# Substitutions in a minibinder against a DUF3237 family protein

The surface covered by this 64-residue minibinder was a stretch of largely hydrophobic strands, bordered by loops bearing charged side chains, on a DUF3237 family protein from Thiospirochaeta perfilievii. The structures were modeled, so every effect on binding is a prediction rather than a measurement.

Target sequence: MEYMDNANWQEVIKIDVNITNIEKVESNNSQVVMISFDGTASGEFFNGSILPGAVDTQKQISDKMLSLSARYILSGKDFMDQNCKIFIENNGIVKEGDNIFYATPKILTDSTNLKWLESASLESHVIPHKNGVEVLIFSTQYK

Starting binder: MDLSKFIDKYNLSPASLAFFYDQIKLYFKGAVREAYGGNISDEEVDRKAQELLDELKREVERRE

Structure prediction before any mutation:
Amino acid sequence: MEYMDNANWQEVIKIDVNITNIEKVESNNSQVVMISFDGTASGEFFNGSILPGAVDTQKQISDKMLSLSARYILSGKDFMDQNCKIFIENNGIVKEGDNIFYATPKILTDSTNLKWLESASLESHVIPHKNGVEVLIFSTQYK
Amino acid sequence: MDLSKFIDKYNLSPASLAFFYDQIKLYFKGAVREAYGGNISDEEVDRKAQELLDELKREVERRE
Repeated sequence: MEYMDNANWQEVIKIDVNITNIEKVESNNSQVVMISFDGTASGEFFNGSILPGAVDTQKQISDKMLSLSARYILSGKDFMDQNCKIFIENNGIVKEGDNIFYATPKILTDSTNLKWLESASLESHVIPHKNGVEVLIFSTQYK
Repeated sequence: MDLSKFIDKYNLSPASLAFFYDQIKLYFKGAVREAYGGNISDEEVDRKAQELLDELKREVERRE
């Protein structure tokens, strides 16, 4: 079954994304946009900031398909007040007519307390915001 | 399509529109194709979707 039961989802990280630069390259029938950003992360399990190099690469791969690849590292403290980093990767294909505001992220972290996020069922909701977007990451597994 | 409702539903701003620009175009292409029951060329779908996107951008900017 492809549906997820929303009753068990818990917000684990809230990320306020501030867009800092947009660069675009066009070639005949292809386009790539790279969106650089910074910002902060907060929540019950982690608080911190986005490290330099955060980028969302959006590639038009056909007239009906867009490839998204957002990659960034958060640096901060986990809920046990230990310094740690969290790598977040959102890769996906958006097709003509698809919903535009959520994705399935993958996480890698050096926090022993947050290691469960690496295998958790995750869903992110990307919400428009004044200076960019707000990313809410939800999990059904949070221990 | 009611662009004002679309802007209000998603609380679009110039920054968020820039972030979602290409995704919104794909969404509009789907809506155009559905409105014609698939009886429309790919070229005409693209043209109509771009017209909607241009109008959306003007309205988002006007509200600022």

The binder's second helix lay across the strands, reaching from the target loop around Pro128 to the loops carrying Asp63 and Glu96.

## Y27L/K29R

Binder Tyr27 grazed target Gly97, Asp98 and Ile100, while Lys29 hydrogen-bonded to the target's Asp63 backbone and rested against Glu96. The variant came out ahead in the prediction and was carried forward. Arg29 kept those contacts, packed against Asp63 and formed a salt bridge with Glu96; Leu27 made no lasting contact. The bridge may have helped, but neither substitution was tested alone.

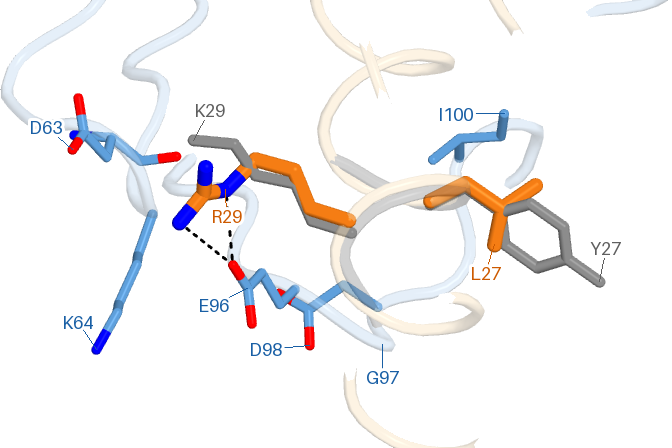
K29R and Y27L near target Asp63, Glu96, Gly97 and Ile100, with old side chains gray, new ones orange and target residues blue. In every panel, a dashed line is a polar contact in that particular model; the discussion ignores those that don't recur across predictions.

## S13L/R29E

Binder Ser13 hydrogen-bonded to the backbone of target His129 and Lys130, and Arg29 paired with target Glu96. Predicted binding was far worse than for the best design so far, with no reliable pose. Leucine lacks serine's hydroxyl, and glutamate would face another acid, so either could have been responsible.

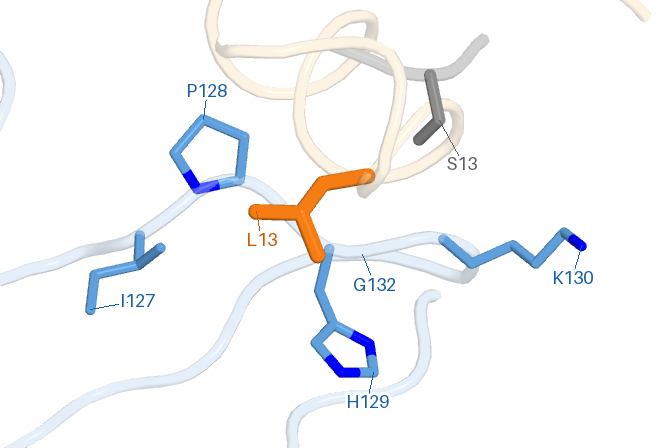
S13L beside target Pro128, His129 and Lys130, overlaid on the earlier design's pose.

## Y10E/F19N

Binder Tyr10 leaned on target Phe101, and Phe19 on target Ile19, Ile35 and Val133. This pair was predicted to be strongly deleterious. The model could not place the binder with confidence, plausibly because small, polar asparagine left the hydrophobic strands uncovered, though Glu10 may have contributed.

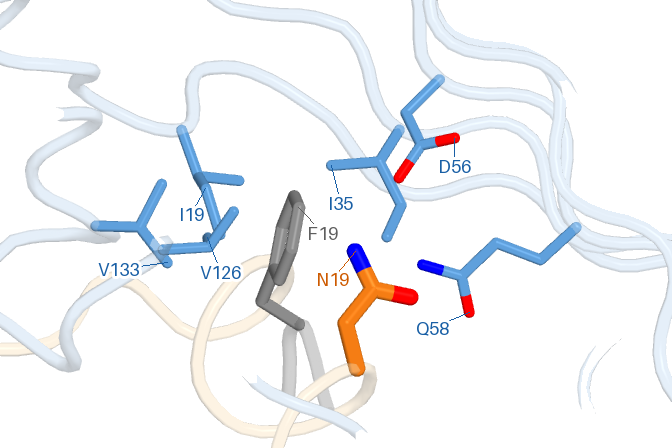
F19N near target Ile19, Ile35 and Val133, overlaid on the earlier design's pose.

## K9L/F19M

Binder Lys9 had no consistent target partner, whereas Phe19 covered target Ile19, Ile35 and Val133. The variant was a poorer predicted binder. Met19 preserved that packing and Leu9 reached target Phe101, but binder Tyr10 lost Phe101 and Phe20 lost target Pro128. A flexible chain may have seated the helix less well than a ring.

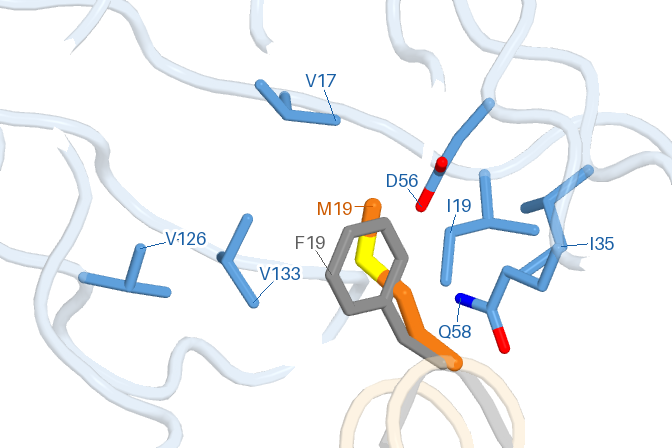
F19M among target Ile19, Ile35, Val126 and Val133.

## L12F/A18V/F19Y

Binder Leu12 touched target Pro128, Ala18 brushed target Ile22 and Ile35, and Phe19 sat on the neighboring strands. The combination was predicted to bind better and became the best design so far. Phe12 added target Phe101, Val18 packed against Ile22, and Tyr19 traded Ile19 and Ile35 for Val126 while keeping Val133. Binder Phe20 also gained target Ile100. Broader hydrophobic coverage was a likely reason, although no single substitution could be credited.

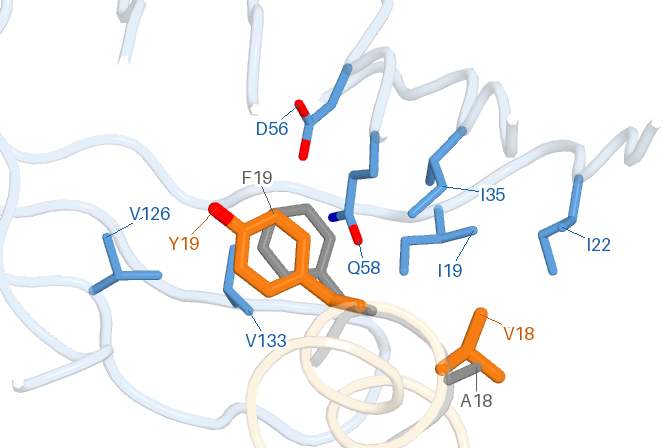
F19Y and A18V near target Ile19, Ile22, Ile35, Val126 and Val133.

## S13T/Q23V/G30Y

Binder Ser13 bonded to the target's His129 and Lys130 backbone, Gln23 lay over target Leu66, Leu68 and Ile100, and Gly30 skimmed target Glu96 and Gly97. By the model, this variant was less likely to bind. Thr13 kept only the His129 bond, and the shorter Val23 no longer reached Leu68. These losses may have outweighed Tyr30's new packing on Glu96 and Gly97.

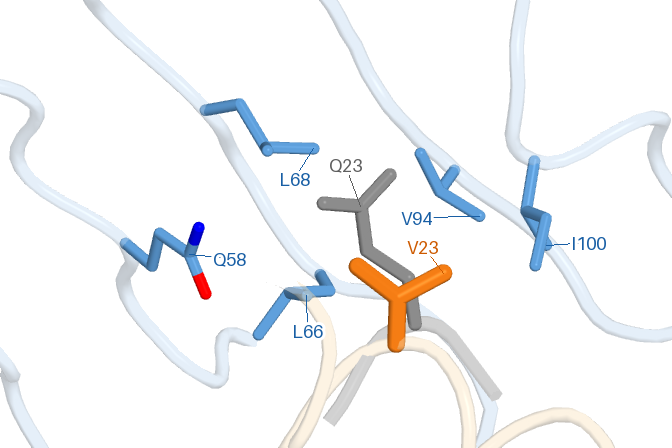
Q23V facing target Leu66, Leu68 and Ile100.

## S13A/R29M/G30A

Binder Ser13 held the target's His129 loop, Arg29 engaged target Asp63 and Glu96, and Gly30 lay close to Glu96. The prediction put this variant far behind, and no dependable pose emerged. Losing both the hydroxyl and the positive charge probably removed polar anchors at opposite ends of the interface.

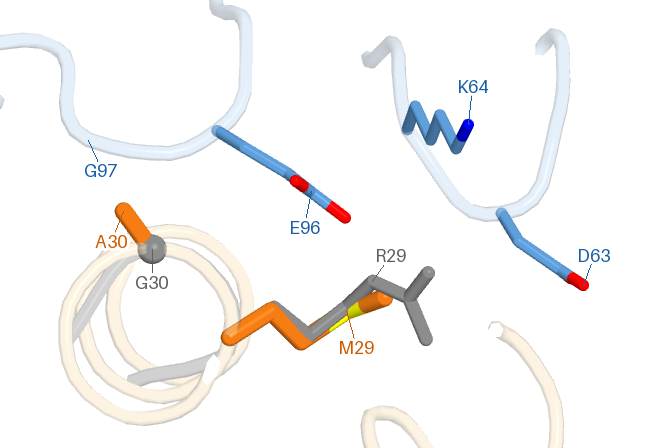
R29M and G30A near target Asp63, Glu96 and Gly97, overlaid on the earlier design's pose.

## A15L/Y19R/L26F

Binder Ala15 touched target Asn131, Tyr19 covered target Val126 and Val133, and Leu26 nestled between the target's Lys64–Leu66 and Val94–Glu96 segments. Together the substitutions were predicted to be deleterious. Leu15 kept Asn131, Arg19 gained a salt bridge with target Asp56 but lost Val126, and Phe26 lost Glu96. The new charge pair apparently did not make up for the poorer packing.

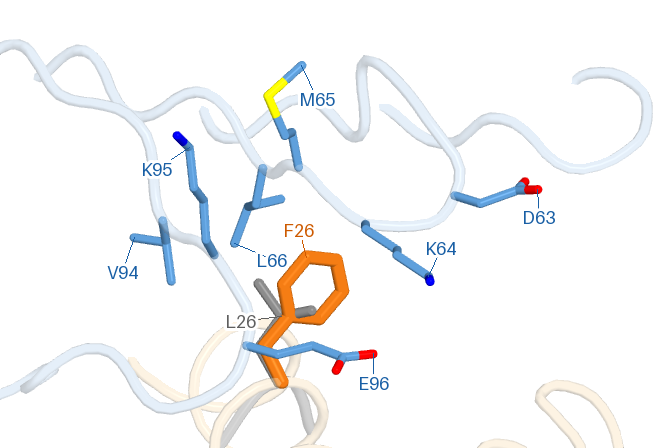
L26F between target Lys64, Leu66, Val94 and Glu96.

## A15S/S16T

Binder Ala15 and Ser16 rested against target Asn131 and Pro128, respectively. Despite the modest chemical changes, the variant was a much poorer predicted binder. Both contacts survived, and new hydrogen bonds joined Ser15 to Asn131 and Thr16 to the backbone of target His129 and Gly132. The contacts did not explain the loss, though both replacements generally favor helices less.

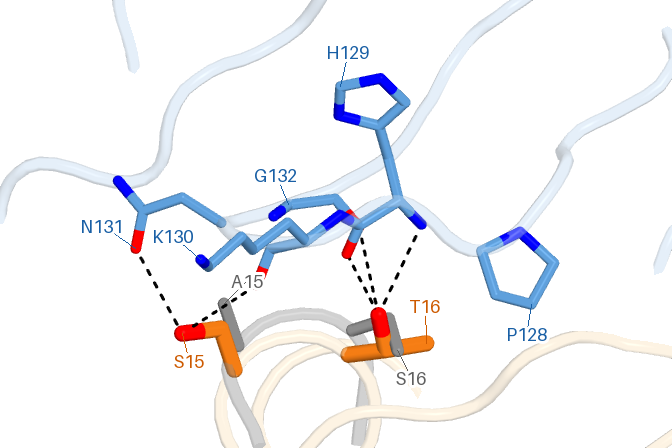
A15S and S16T beside target Pro128, His129, Asn131 and Gly132.

## Y10W/L27F

Binder Tyr10 packed against target Phe101 and Pro128, while Leu27 only brushed target Gly97, Asp98 and Ile100. The variant came out behind in the prediction. Trp10 retained only Phe101, and Phe27 remained marginal, suggesting that the added bulk found nothing useful to fill.

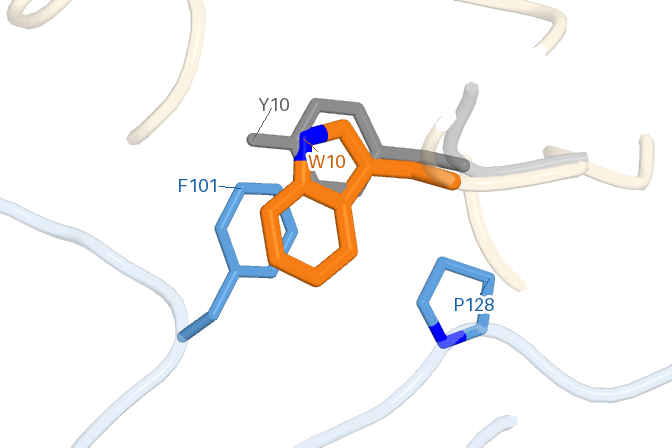
Y10W near target Phe101 and Pro128.

## F20I/D42E

Binder Phe20 filled a hydrophobic patch formed by target Ile100, Phe101, Val126, Pro128 and Val133; Asp42 made a salt bridge with target Lys64. The model rated the variant much less likely to bind and gave no trustworthy pose. Since Glu42 preserved the charge, the likelier cause was isoleucine's failure to replace a broad, flat ring.

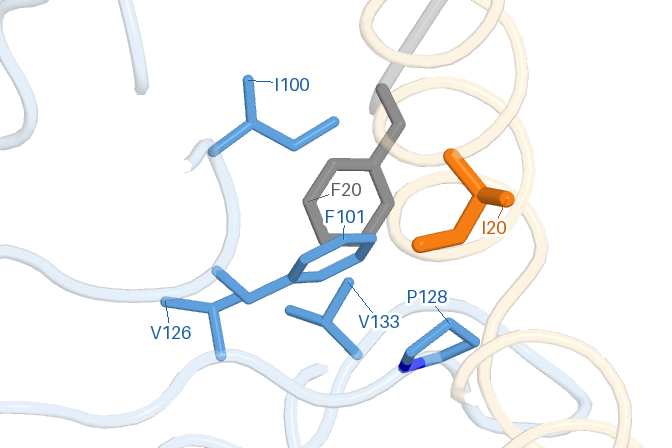
F20I near target Ile100, Phe101, Val126, Pro128 and Val133, overlaid on the earlier design's pose.

## F20Y/L26E/D42Q

Binder Phe20 occupied its hydrophobic patch, Leu26 lay between target Leu66 and Val94 and their neighbors, and Asp42 paired with target Lys64. Predicted binding became far worse. Tyr20 kept its packing and bonded to the target's Val126 backbone, but Glu26 packed only on Val94, and Gln42 exchanged the salt bridge for a hydrogen bond to target Glu96. An acid in leucine's largely nonpolar site was one plausible cost.

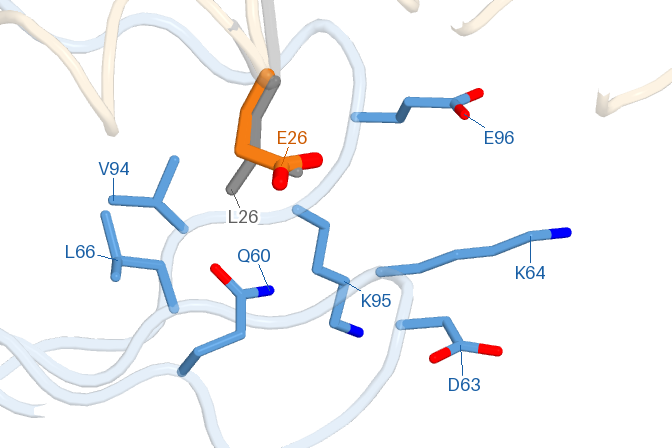
L26E near target Asp63, Lys64, Leu66, Val94 and Glu96.

## Y10F/F20H/V45I

Binder Tyr10 and Phe20 both touched target Phe101 and Pro128, and Val45 grazed target Glu96. This variant fell far behind in the prediction. Phe10 lost Pro128, Ile45 stayed peripheral, and His20 lost target Ile100, Val126 and Val133. The smaller, more polar ring probably covered the patch inadequately.

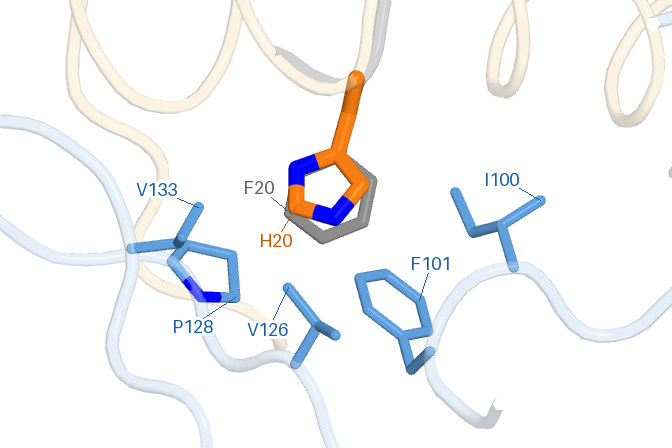
F20H facing target Ile100, Phe101, Val126, Pro128 and Val133.

## Y10N/Y21E

Binder Tyr10 lay against target Phe101 and Pro128, whereas Tyr21 had no regular target contact. The pair was predicted to be beneficial and was kept. Asn10 touched only Phe101, Glu21 stayed clear of the target, and binder Val18 gained target Ile35. These contacts offered little explanation, but an aromatic residue at position 10 was evidently dispensable.

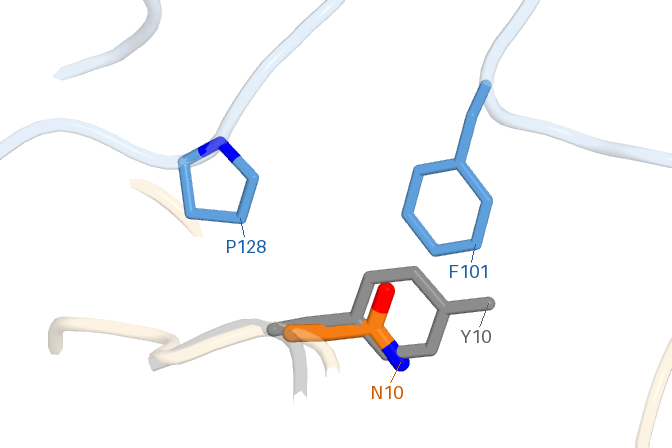
Y10N beside target Phe101 and Pro128.

## F20V/Q23I/R29Q

Binder Phe20 spanned its patch, Gln23 covered target Leu66, Leu68 and Ile100, and Arg29 formed a salt bridge with target Glu96. The variant was predicted to bind far worse than the best design so far. Ile23 preserved its contacts, but Val20 merely grazed target Val133, and Gln29 offered Glu96 a hydrogen bond without a charge. The vacated patch and the lost bridge probably both mattered.

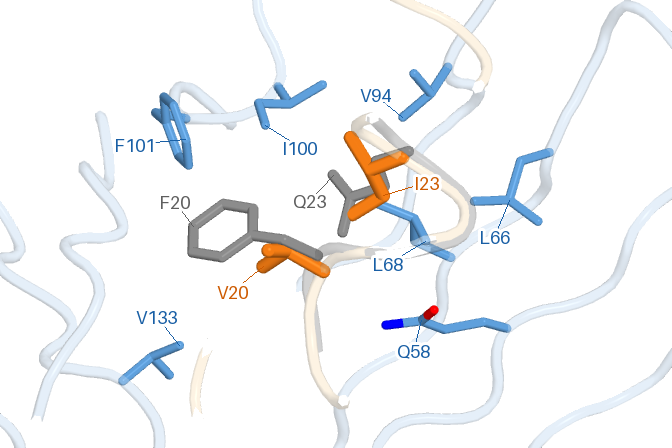
Q23I and F20V near target Leu66, Leu68, Ile100, Phe101 and Val133.

## R29K/R33K

Binder Arg29 and Arg33 both formed salt bridges with target Glu96, with Arg33 also near the like-charged target Lys64. The substitutions were predicted to be roughly neutral and were not retained. Lys29 lost its bridge but kept the bond to the target's Asp63 backbone, and Lys33 still paired with Glu96. Positive charge here seemed to matter more than which residue supplied it.

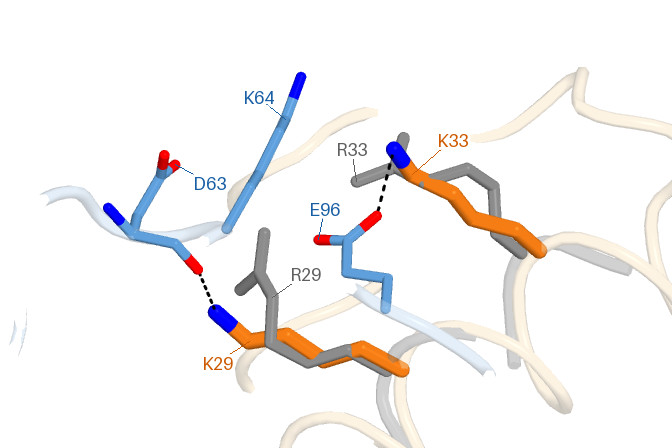
R29K and R33K near target Asp63, Lys64 and Glu96.

## S16Q/R29E

Binder Ser16 sat against target Pro128, and Arg29 reached target Asp63 and Glu96. The pair was strongly deleterious in the prediction, leaving the pose uncertain. Glutamine may have crowded the Pro128 loop, while Glu29 would again have put negative charge beside two acids.

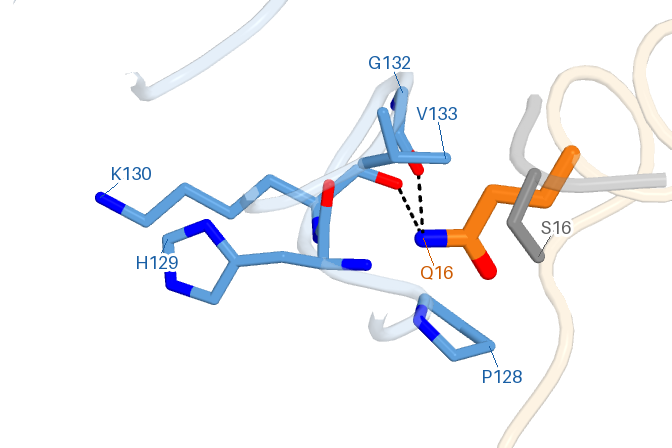
S16Q beside target Pro128, His129 and Gly132, overlaid on the earlier design's pose.

## F20Y/L26F/R29K

Binder Phe20 covered the patch around target Val126, Leu26 fitted between target Leu66 and Val94, and Arg29 paired with target Glu96. The result was a far poorer predicted binder. Tyr20 again bonded to the Val126 backbone, Phe26 touched more of the target, and Lys29 lost its bridge. Because lysine had been tolerated earlier, suspicion fell on the other two substitutions, perhaps through crowding or burial of the hydroxyl.

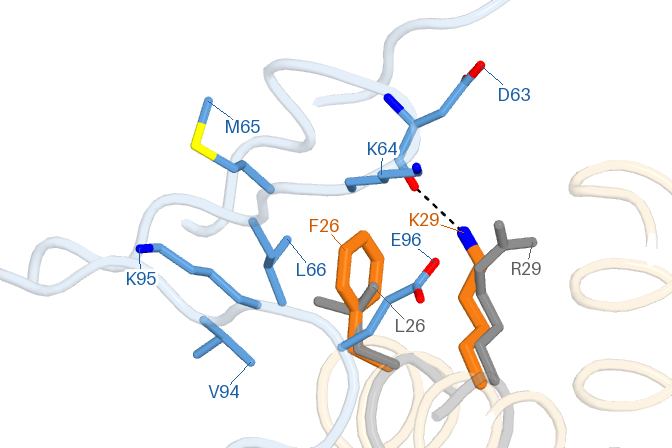
L26F and R29K near target Asp63, Lys64, Leu66, Val94 and Glu96.

## What the predictions favor on this target

The best design overall combined Y27L/K29R, L12F/A18V/F19Y and Y10N/Y21E. It was predicted to bind far better than the start, with a confidently modeled interface.

Final binder: MDLSKFIDKNNFSPASLVYFEDQIKLLFRGAVREAYGGNISDEEVDRKAQELLDELKREVERRE

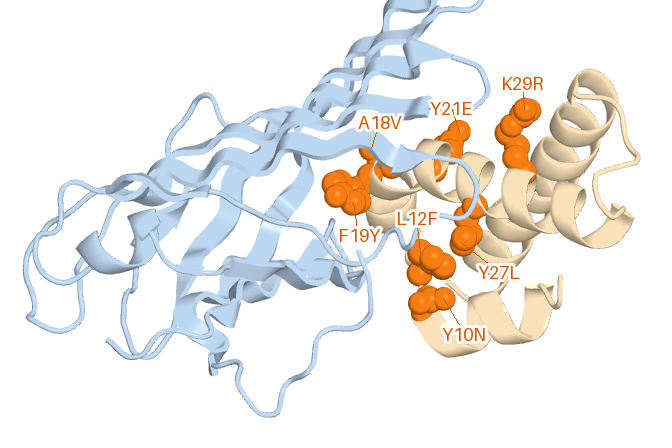
The final complex, with the target pale blue, the binder pale orange and side chains that differ from the start as orange spheres.

The predictions favored a hydrophobic center: binder Phe20 on target Ile100, Phe101, Val126, Pro128 and Val133, an aromatic ring at position 19, and Leu26 between target Leu66 and Val94. Binder Phe12 and Val18 extended that coverage, and Gln23 was long enough to reach target Leu68.

At one end, the model preferred small residues against the target's Pro128 loop: Ser13 for backbone hydrogen bonds, along with Ala15 and Ser16. At the other, it preferred arginine or lysine at binder positions 29 and 33, near target Asp63 and Glu96.

Substitutions always came in groups, so these preferences remain inferences. The predictions argued most consistently against replacing binder Phe20, even with tyrosine, and against removing the positive charge at position 29. They also discouraged changing Ser13, enlarging Ser16, or putting an acid or a ring at position 26, even where the variant gained hydrogen bonds or contacts.